Q: What surface does this antibody Fv cover on its target, a GlsB/YeaQ/YmgE family stress response membrane protein from Pseudomonadota?
The target sequence: MGDHFWPALYPGIIVGLLYGLSLRGFANIVLGTIGGLIGSAIAYWGLVNADLNEGLPSVAGMVALALLGAYGATSLYTRLTKRPPAG
The starting heavy and light chains: VH: EVQLQQSGAELVRPGASVKLSCKASGYPFEIHATHWVKQTPVHGLEWIGAILNIFNAAVYNQKFKGKATLTADISSTTAYMELRSLTSEDSAVYFCISQGFGPTLQYWGQGTTLTVSS VL: DIVMTQSPSSLAVSAGEKVTLSCKSSQSLFDSFLNVNKLAWYQQKPGLSPTLLIYWASNRASGVPDRFTGSGSGTDFTLTITSVQAEDLAVYYCKQSRSLPTFGGGTKLEIK

Folding the sequences together gives this model.
Amino acid sequence: MGDHFWPALYPGIIVGLLYGLSLRGFANIVLGTIGGLIGSAIAYWGLVNADLNEGLPSVAGMVALALLGAYGATSLYTRLTKRPPAG
Amino acid sequence: EVQLQQSGAELVRPGASVKLSCKASGYPFEIHATHWVKQTPVHGLEWIGAILNIFNAAVYNQKFKGKATLTADISSTTAYMELRSLTSEDSAVYFCISQGFGPTLQYWGQGTTLTVSS
Amino acid sequence: DIVMTQSPSSLAVSAGEKVTLSCKSSQSLFDSFLNVNKLAWYQQKPGLSPTLLIYWASNRASGVPDRFTGSGSGTDFTLTITSVQAEDLAVYYCKQSRSLPTFGGGTKLEIK
């Protein structure tokens, strides 16, 4: 069996994409996806080092950190561009 | 100082259930995993399953699905394993293992002897 | 499940001798993300909990004497003990963690 790294990141990439889509705008979509990727890669590293490569712990960790990564990236962008409040 | 204190020896009858505990101290329990291992003279060491403590999210060896249930209580820094429908084949020493995010961040409990006799 | 096969099941040697324990897996244990083989060796002395000797096939855990050497890659791994001592009386287990963990059957080492 070959390398499992890239397929393991697909759910985190999808989560980040959907998060970015929910905020609308090209920048949020891109940053959400990148944040999700980074978050899921960090989660993968930790899970492999904890011998938790599969199952519910893996899914929980990957989704949680993908969401945190996406949130962090899109929130930082919003703060740095000082966008006026909607409405 | 890191400590994993397992509950004391258990003598139970077939068909009953037992809940073994693993009390942790001296490290950030919530960001560790807890693994459980069964030891018998015939089969040696067998991995039962693991739980990621912060999420209470468990994964099991297929052999032990339906037999074992893993939980973690963050407030008491204690992991639990419940074994149900006990038979004599469940008589063993059971170890809990705390596993951090590195290969050497691994701590073993002292083991709990479970004896199932009619 | 990745099956781990250890050999021999037991052996007895005189103090000072070199021993080599074998551990074979049914699938490769190489993890290209970590660039390591996810194999560990454990020593369990009578009446005690197992202790980690070797992680990632060849790295000694803290406090493990230099006479313990892990080697191998892919599916074939060995634990070598140069100049066996009386306190090395134990059962030695290999464990893979490339997927859900599984242990080998163990090798009992006795000192004549």

A: It covers two helical stretches, the loop between them and part of the N-terminus. The light chain meets target Phe5, Tyr44, Trp45 and Val48, the heavy chain reaches Pro57 and Ala60, and both converge on Asp51 in the loop. Numbering is sequential along each chain. All structures and binding effects here are computed, not measured.

Q: Does threonine in place of light Ser32, with isoleucine in place of light Leu100, damage the interface?

A: Yes, predicted binding suffers badly. No reliable pose emerges. Ser32 has no steady contact, while Leu100 rests on target Glu54. Both replacements branch near the backbone and might strain their loops, but the contacts don't settle it.

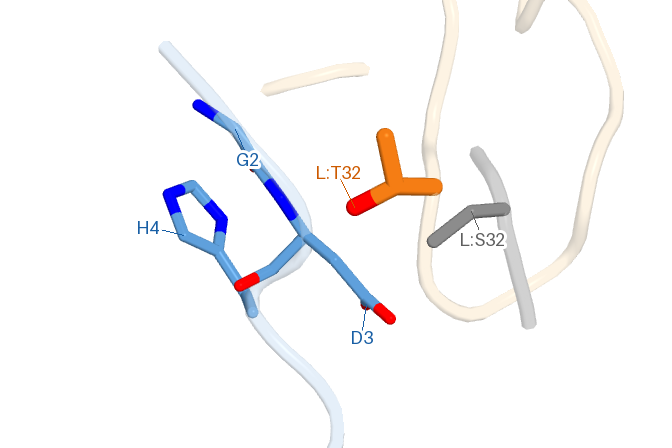
Threonine in place of light Ser32, overlaid on the earlier pose near target Asp3 and His4, with the old side chain gray, the new orange and target residues blue. Throughout, dashed lines are the polar contacts of just the one model drawn; only those that persist from model to model count as bonds in the text.

Q: Say whether valine in place of heavy Phe55, with proline in place of light Leu100, raises binding.

A: It doesn't; it lowers predicted binding sharply. The complex is left uncertain. Phe55 covers target Ala60 and Ala64, which valine may struggle to reach, and proline could distort the loop facing Glu54.

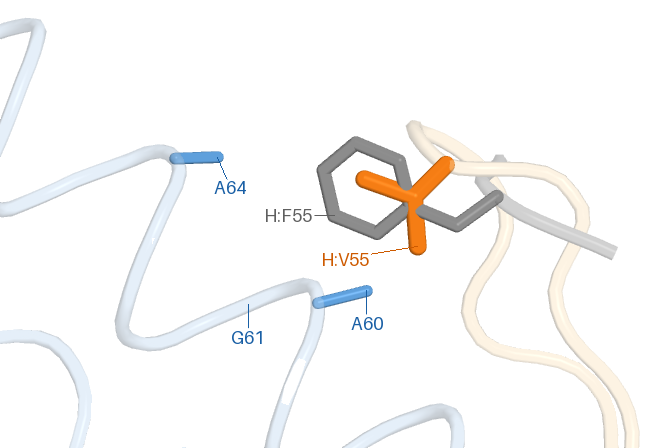
Valine in place of heavy Phe55, near target Ala60, Gly61 and Ala64.

Q: What consequence does isoleucine in place of heavy His35 have, alongside asparagine in place of light Pro101?

A: Essentially none; modelled binding is unchanged. His35's hydrogen bond to the target's Ala50 backbone goes, but Asn101 bonds to the Asp51 backbone, which proline only grazes, and light Leu100 gains a bond to Glu54. Gains may offset losses. The starting design stays.

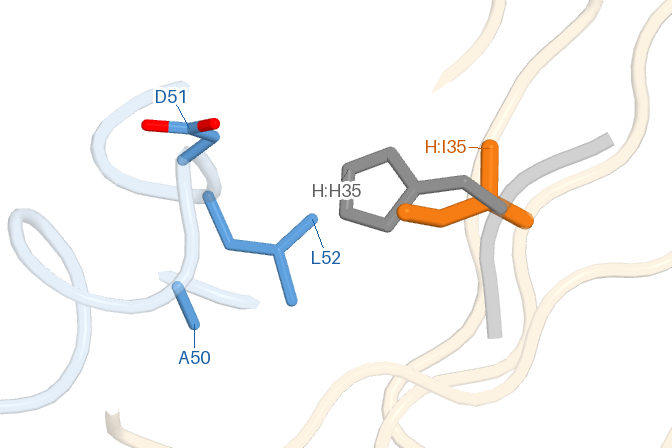
Isoleucine in place of heavy His35, beside target Ala50, Asp51 and Leu52.

Q: Would switching to serine in place of both heavy Ala58 and heavy Phe101 improve our binder?

A: No, the prediction is a major setback. The variant finds no convincing placement. Ala58 only brushes target Leu56 and Pro57, whereas Phe101 lies against Gly46 and Ala50, so losing that nonpolar cover is a plausible cause.

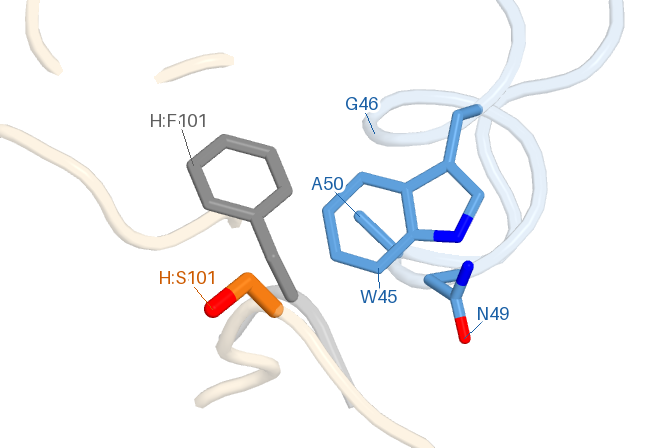
Serine in place of heavy Phe101, overlaid on the earlier pose near target Trp45, Gly46, Asn49 and Ala50.

Q: Would phenylalanine in place of heavy Gly100, with tyrosine in place of light Ser32, mature affinity?

A: No, computed affinity erodes severely. The binder has no dependable pose. Gly100 skims target Asn49 and Ala50, and Ser32 makes no lasting contact. Large rings at these small positions may crowd or reshape the loops.

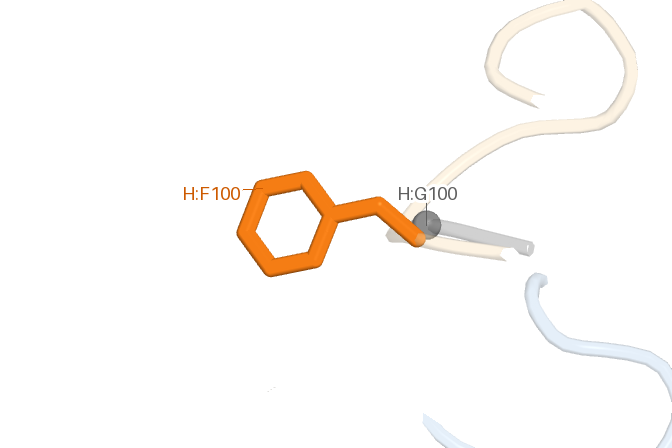
Phenylalanine in place of heavy Gly100, with no target residue near enough to draw.

Q: If I skip leucine in place of heavy Phe55, with threonine in place of heavy Gln99, do I miss a better binder?

A: Yes, keep it; it is predicted to bind better. Leu55 gives up target Ala64 but retains Ala60. Thr99 sits against Ala50 as glutamine does and adds a hydrogen bond to its backbone, which suits a short hydroxyl side chain. Light Lys38 also settles against Val48. This pair enters the best design so far.

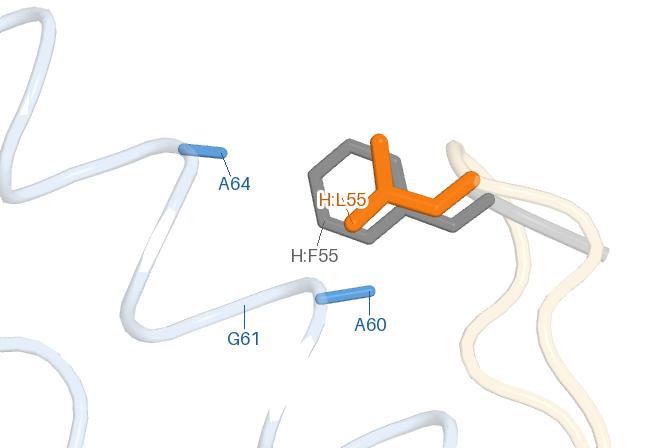
Leucine in place of heavy Phe55, facing target Ala60, Gly61 and Ala64.

Q: Does tyrosine in place of both heavy Leu55 and light Lys95 harm the interface?

A: Yes, binding likely suffers greatly in the model. No clear complex forms. Tyrosine cannot reproduce Lys95's salt bridge with target Asp51, a reasonable suspect, though its hydroxyl may also suit the nonpolar Ala60 patch poorly.

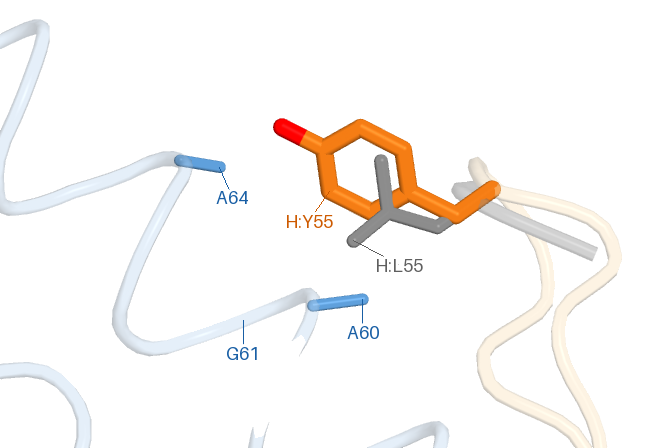
Tyrosine in place of heavy Leu55, overlaid on the earlier pose near target Ala60, Gly61 and Ala64.

Q: Does alanine in place of heavy Thr99, with methionine in place of heavy Gly102, raise binding?

A: It doesn't; predicted binding is flat. Ala99 still touches target Ala50 but loses the hydrogen bond. Met102 reaches Trp45, where glycine only grazes Asn49, and heavy Phe101 trades its Gly46 contact for a backbone bond to Asn49. These shifts seem to cancel, and neither substitution is kept.

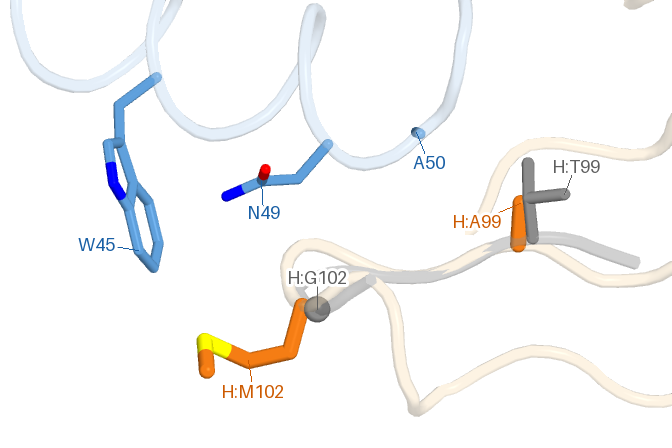
Alanine in place of heavy Thr99 and methionine in place of heavy Gly102, near target Trp45, Asn49 and Ala50.

Q: What follows from proline in place of heavy Phe101 and histidine in place of light Asp31?

A: Modelled binding becomes stronger. Position 101 exchanges packing on target Trp45 and Gly46 for a backbone hydrogen bond to Asn49, so an aromatic ring is not essential there. Asp31 scarcely meets Tyr44 and Val48, but His31 lies against both and hydrogen-bonds to Tyr44. A polar ring plausibly suits that greasy patch better than a carboxylate. Light Ser32 loses a bond to Asp3. Both substitutions carry forward and share the credit.

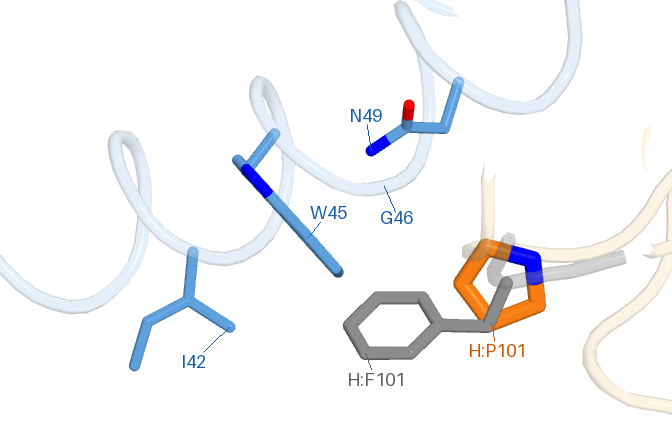
Proline in place of heavy Phe101, near target Trp45, Gly46 and Asn49.

Q: Would leucine in place of light Phe33, with isoleucine in place of light Leu100, improve on the best design so far?

A: No, it is a predicted setback. Leu33 still meets target Phe5, Tyr44 and Trp45, and Ile100 still meets Glu54, so the contacts explain little. Leucine may fit that aromatic cluster less well than phenylalanine.

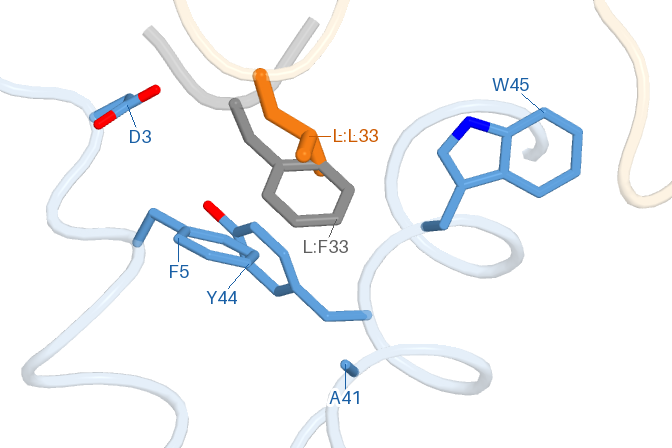
Leucine in place of light Phe33, among target Phe5, Tyr44 and Trp45.

Q: Is tyrosine in place of heavy His35 an affinity-maturing substitution?

A: No, expected affinity falls steeply. Tyr35 extends the backbone hydrogen bonding from target Ala50 to Asp51 and Leu52. However, heavy Pro101 loses its bond to Asn49, light His31 its bond to Tyr44, and light Lys38 its packing on Val48. The larger ring appears to gain locally while displacing the binder from the helix.

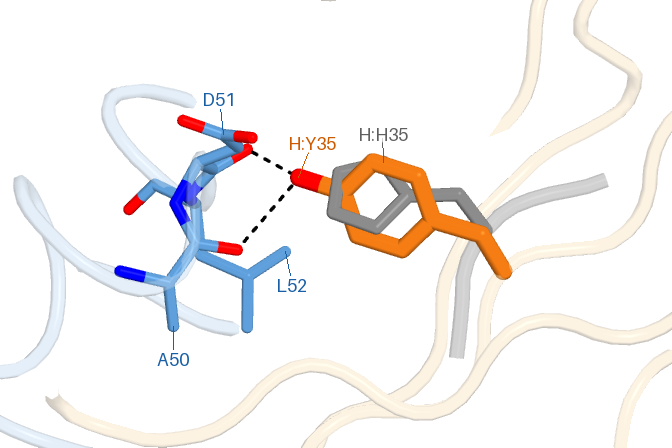
Tyrosine in place of heavy His35, beside target Ala50, Asp51 and Leu52.

Q: Would dropping leucine in place of heavy His35, paired with valine in place of heavy Leu55, cost me a better binder?

A: No, drop it; computed binding declines sharply. Val55 keeps target Ala60, but Leu35 loses the bond to Ala50 and hardly reaches Asp51. Heavy Pro101's bond to Asn49 goes too. Unlike the earlier Ile35 variant, this one gains no hydrogen bond in return, which may explain the difference.

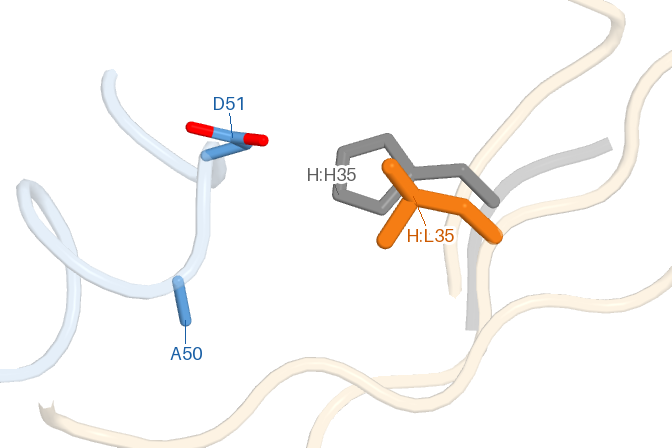
Leucine in place of heavy His35, near target Ala50 and Asp51.

Q: Does lysine in place of heavy Leu52 damage the interface?

A: Yes, the predicted damage is severe. No trustworthy pose remains. Leucine rests on target Pro57, and lysine would probably bury a charge in nonpolar surroundings.

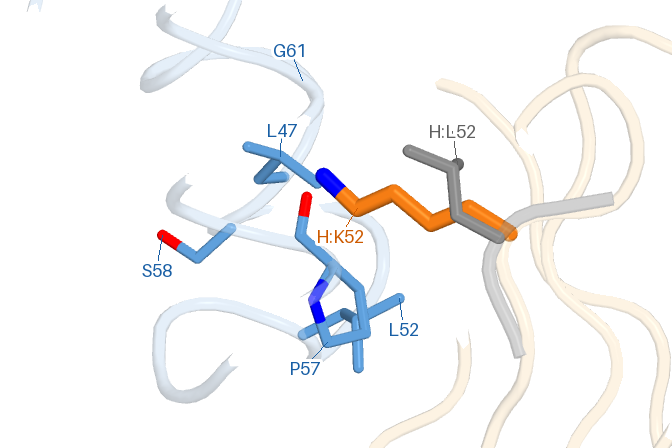
Lysine in place of heavy Leu52, overlaid on the earlier pose near target Leu47, Leu52 and Pro57.

Q: Say whether leucine in place of light His31, with lysine in place of light Pro101, raises binding.

A: It doesn't; modelled binding drops a long way. The placement becomes uncertain. Leucine cannot make His31's hydrogen bond to target Tyr44. Lysine might seem to suit Asp51, which Pro101 grazes, but light Lys38 and Lys95 already pair with it, so a third could crowd them.

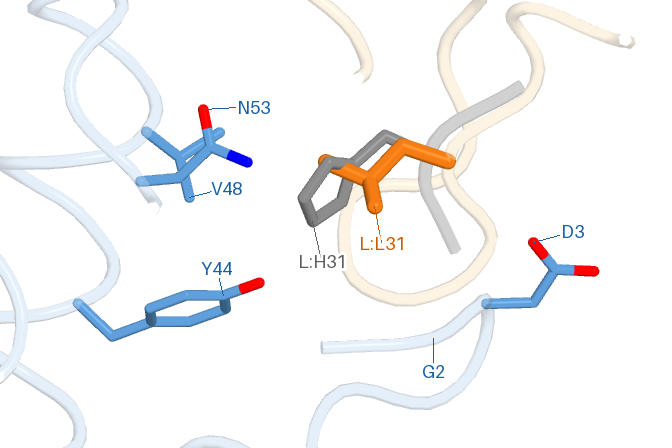
Leucine in place of light His31, overlaid on the earlier pose near target Tyr44 and Val48.

Q: What does lysine in place of heavy Leu55 do?

A: Predicted binding becomes much weaker. Leucine sits against target Ala60, whereas lysine merely brushes Ala60 and Ala64. This helix face seems to offer nothing to a positive charge.

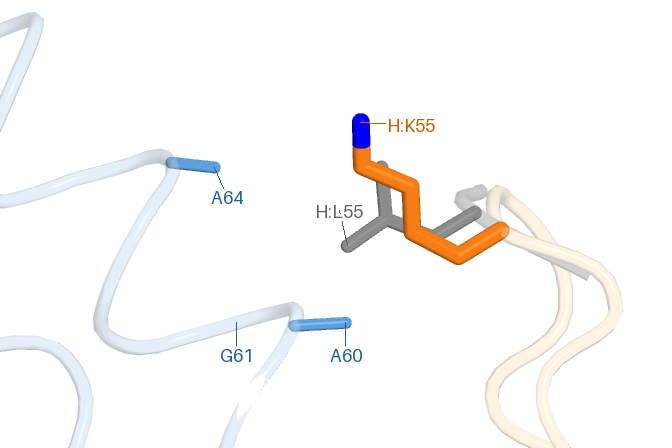
Lysine in place of heavy Leu55, facing target Ala60, Gly61 and Ala64.

Q: Would valine in place of light Leu34 improve on the best design so far?

A: Yes, it is a predicted improvement. Valine keeps target Val48 and releases Trp45, while heavy Ala50 gains contact with target Leu52. The shorter side chain may let the binder seat more comfortably, though the contacts alone don't establish that. Val34 is kept.

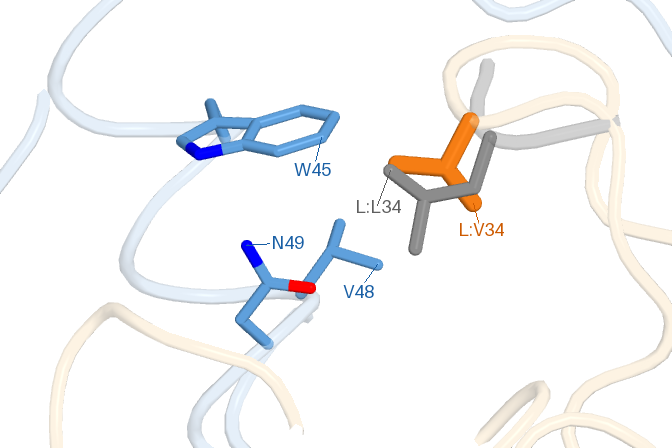
Valine in place of light Leu34, near target Trp45, Val48 and Asn49.

Q: Would glutamate in place of heavy Leu55, with aspartate in place of light Ser99, mature affinity?

A: No, modelled affinity erodes greatly. Glu55 keeps target Ala60 and hydrogen-bonds to Ser58 and the Gly61 backbone, but heavy Ala57 loses target Leu56 and heavy Val59 loses Pro57. Where Ser99 only skims Glu54, Asp99 presses a like charge against it. Repulsion and lost packing probably outweigh the new bonds, including a salt bridge from light Arg98 to Glu54.

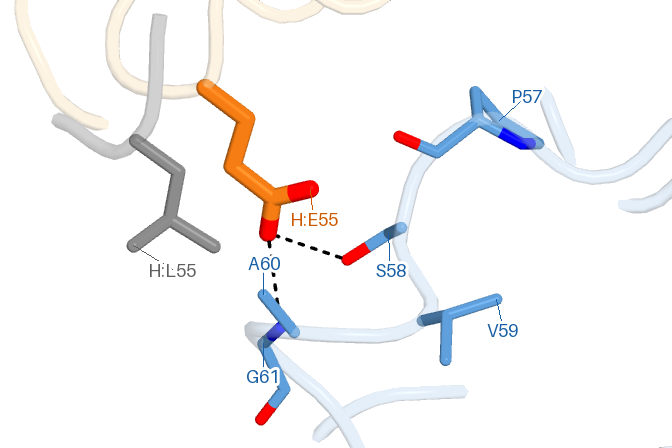
Glutamate in place of heavy Leu55, near target Ser58, Ala60 and Gly61.

Q: Which design is best overall?

A: The one carrying heavy Leu55, Thr99 and Pro101 with light His31 and Val34. It is predicted to bind far better than the start, with moderate confidence in its interface.
Its sequences: VH: EVQLQQSGAELVRPGASVKLSCKASGYPFEIHATHWVKQTPVHGLEWIGAILNILNAAVYNQKFKGKATLTADISSTTAYMELRSLTSEDSAVYFCISTGPGPTLQYWGQGTTLTVSS VL: DIVMTQSPSSLAVSAGEKVTLSCKSSQSLFHSFVNVNKLAWYQQKPGLSPTLLIYWASNRASGVPDRFTGSGSGTDFTLTITSVQAEDLAVYYCKQSRSLPTFGGGTKLEIK

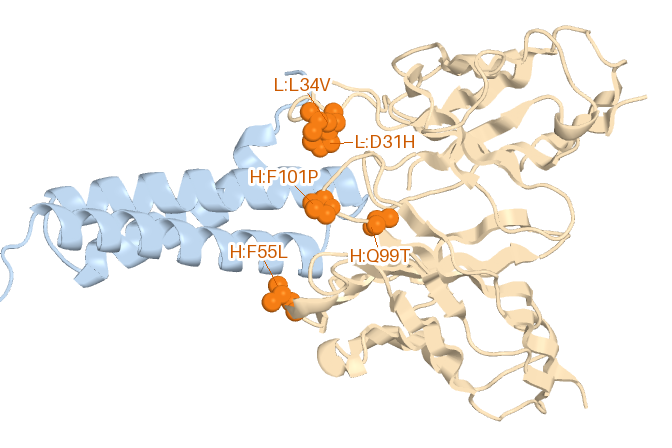
The final complex, with the target pale blue, the binder pale orange and side chains that differ from the start as orange spheres.

Q: What does this target want from a binder?

A: The predictions favor a polar center with nonpolar flanks. Light Lys38, Lys95 and Ser97 hold target Asp51, heavy His35 and Thr99 bond to the Ala50 backbone, and heavy Pro101's backbone meets Asn49. Around target Tyr44, Trp45 and Val48, they favor a hydrogen-bonding ring at light 31, an aromatic at light 33 and a compact hydrophobe at light 34. Target Pro57 and Ala60 suit leucines at heavy 52 and 55.

They disfavor charges at those two leucines and tyrosine at heavy 35. Paired substitutions also suggest avoiding an acid beside target Glu54 and bulky rings at heavy 100 or light 32. Extra hydrogen bonds bring no predicted benefit when they come with the binder losing its hold on the flanking helices.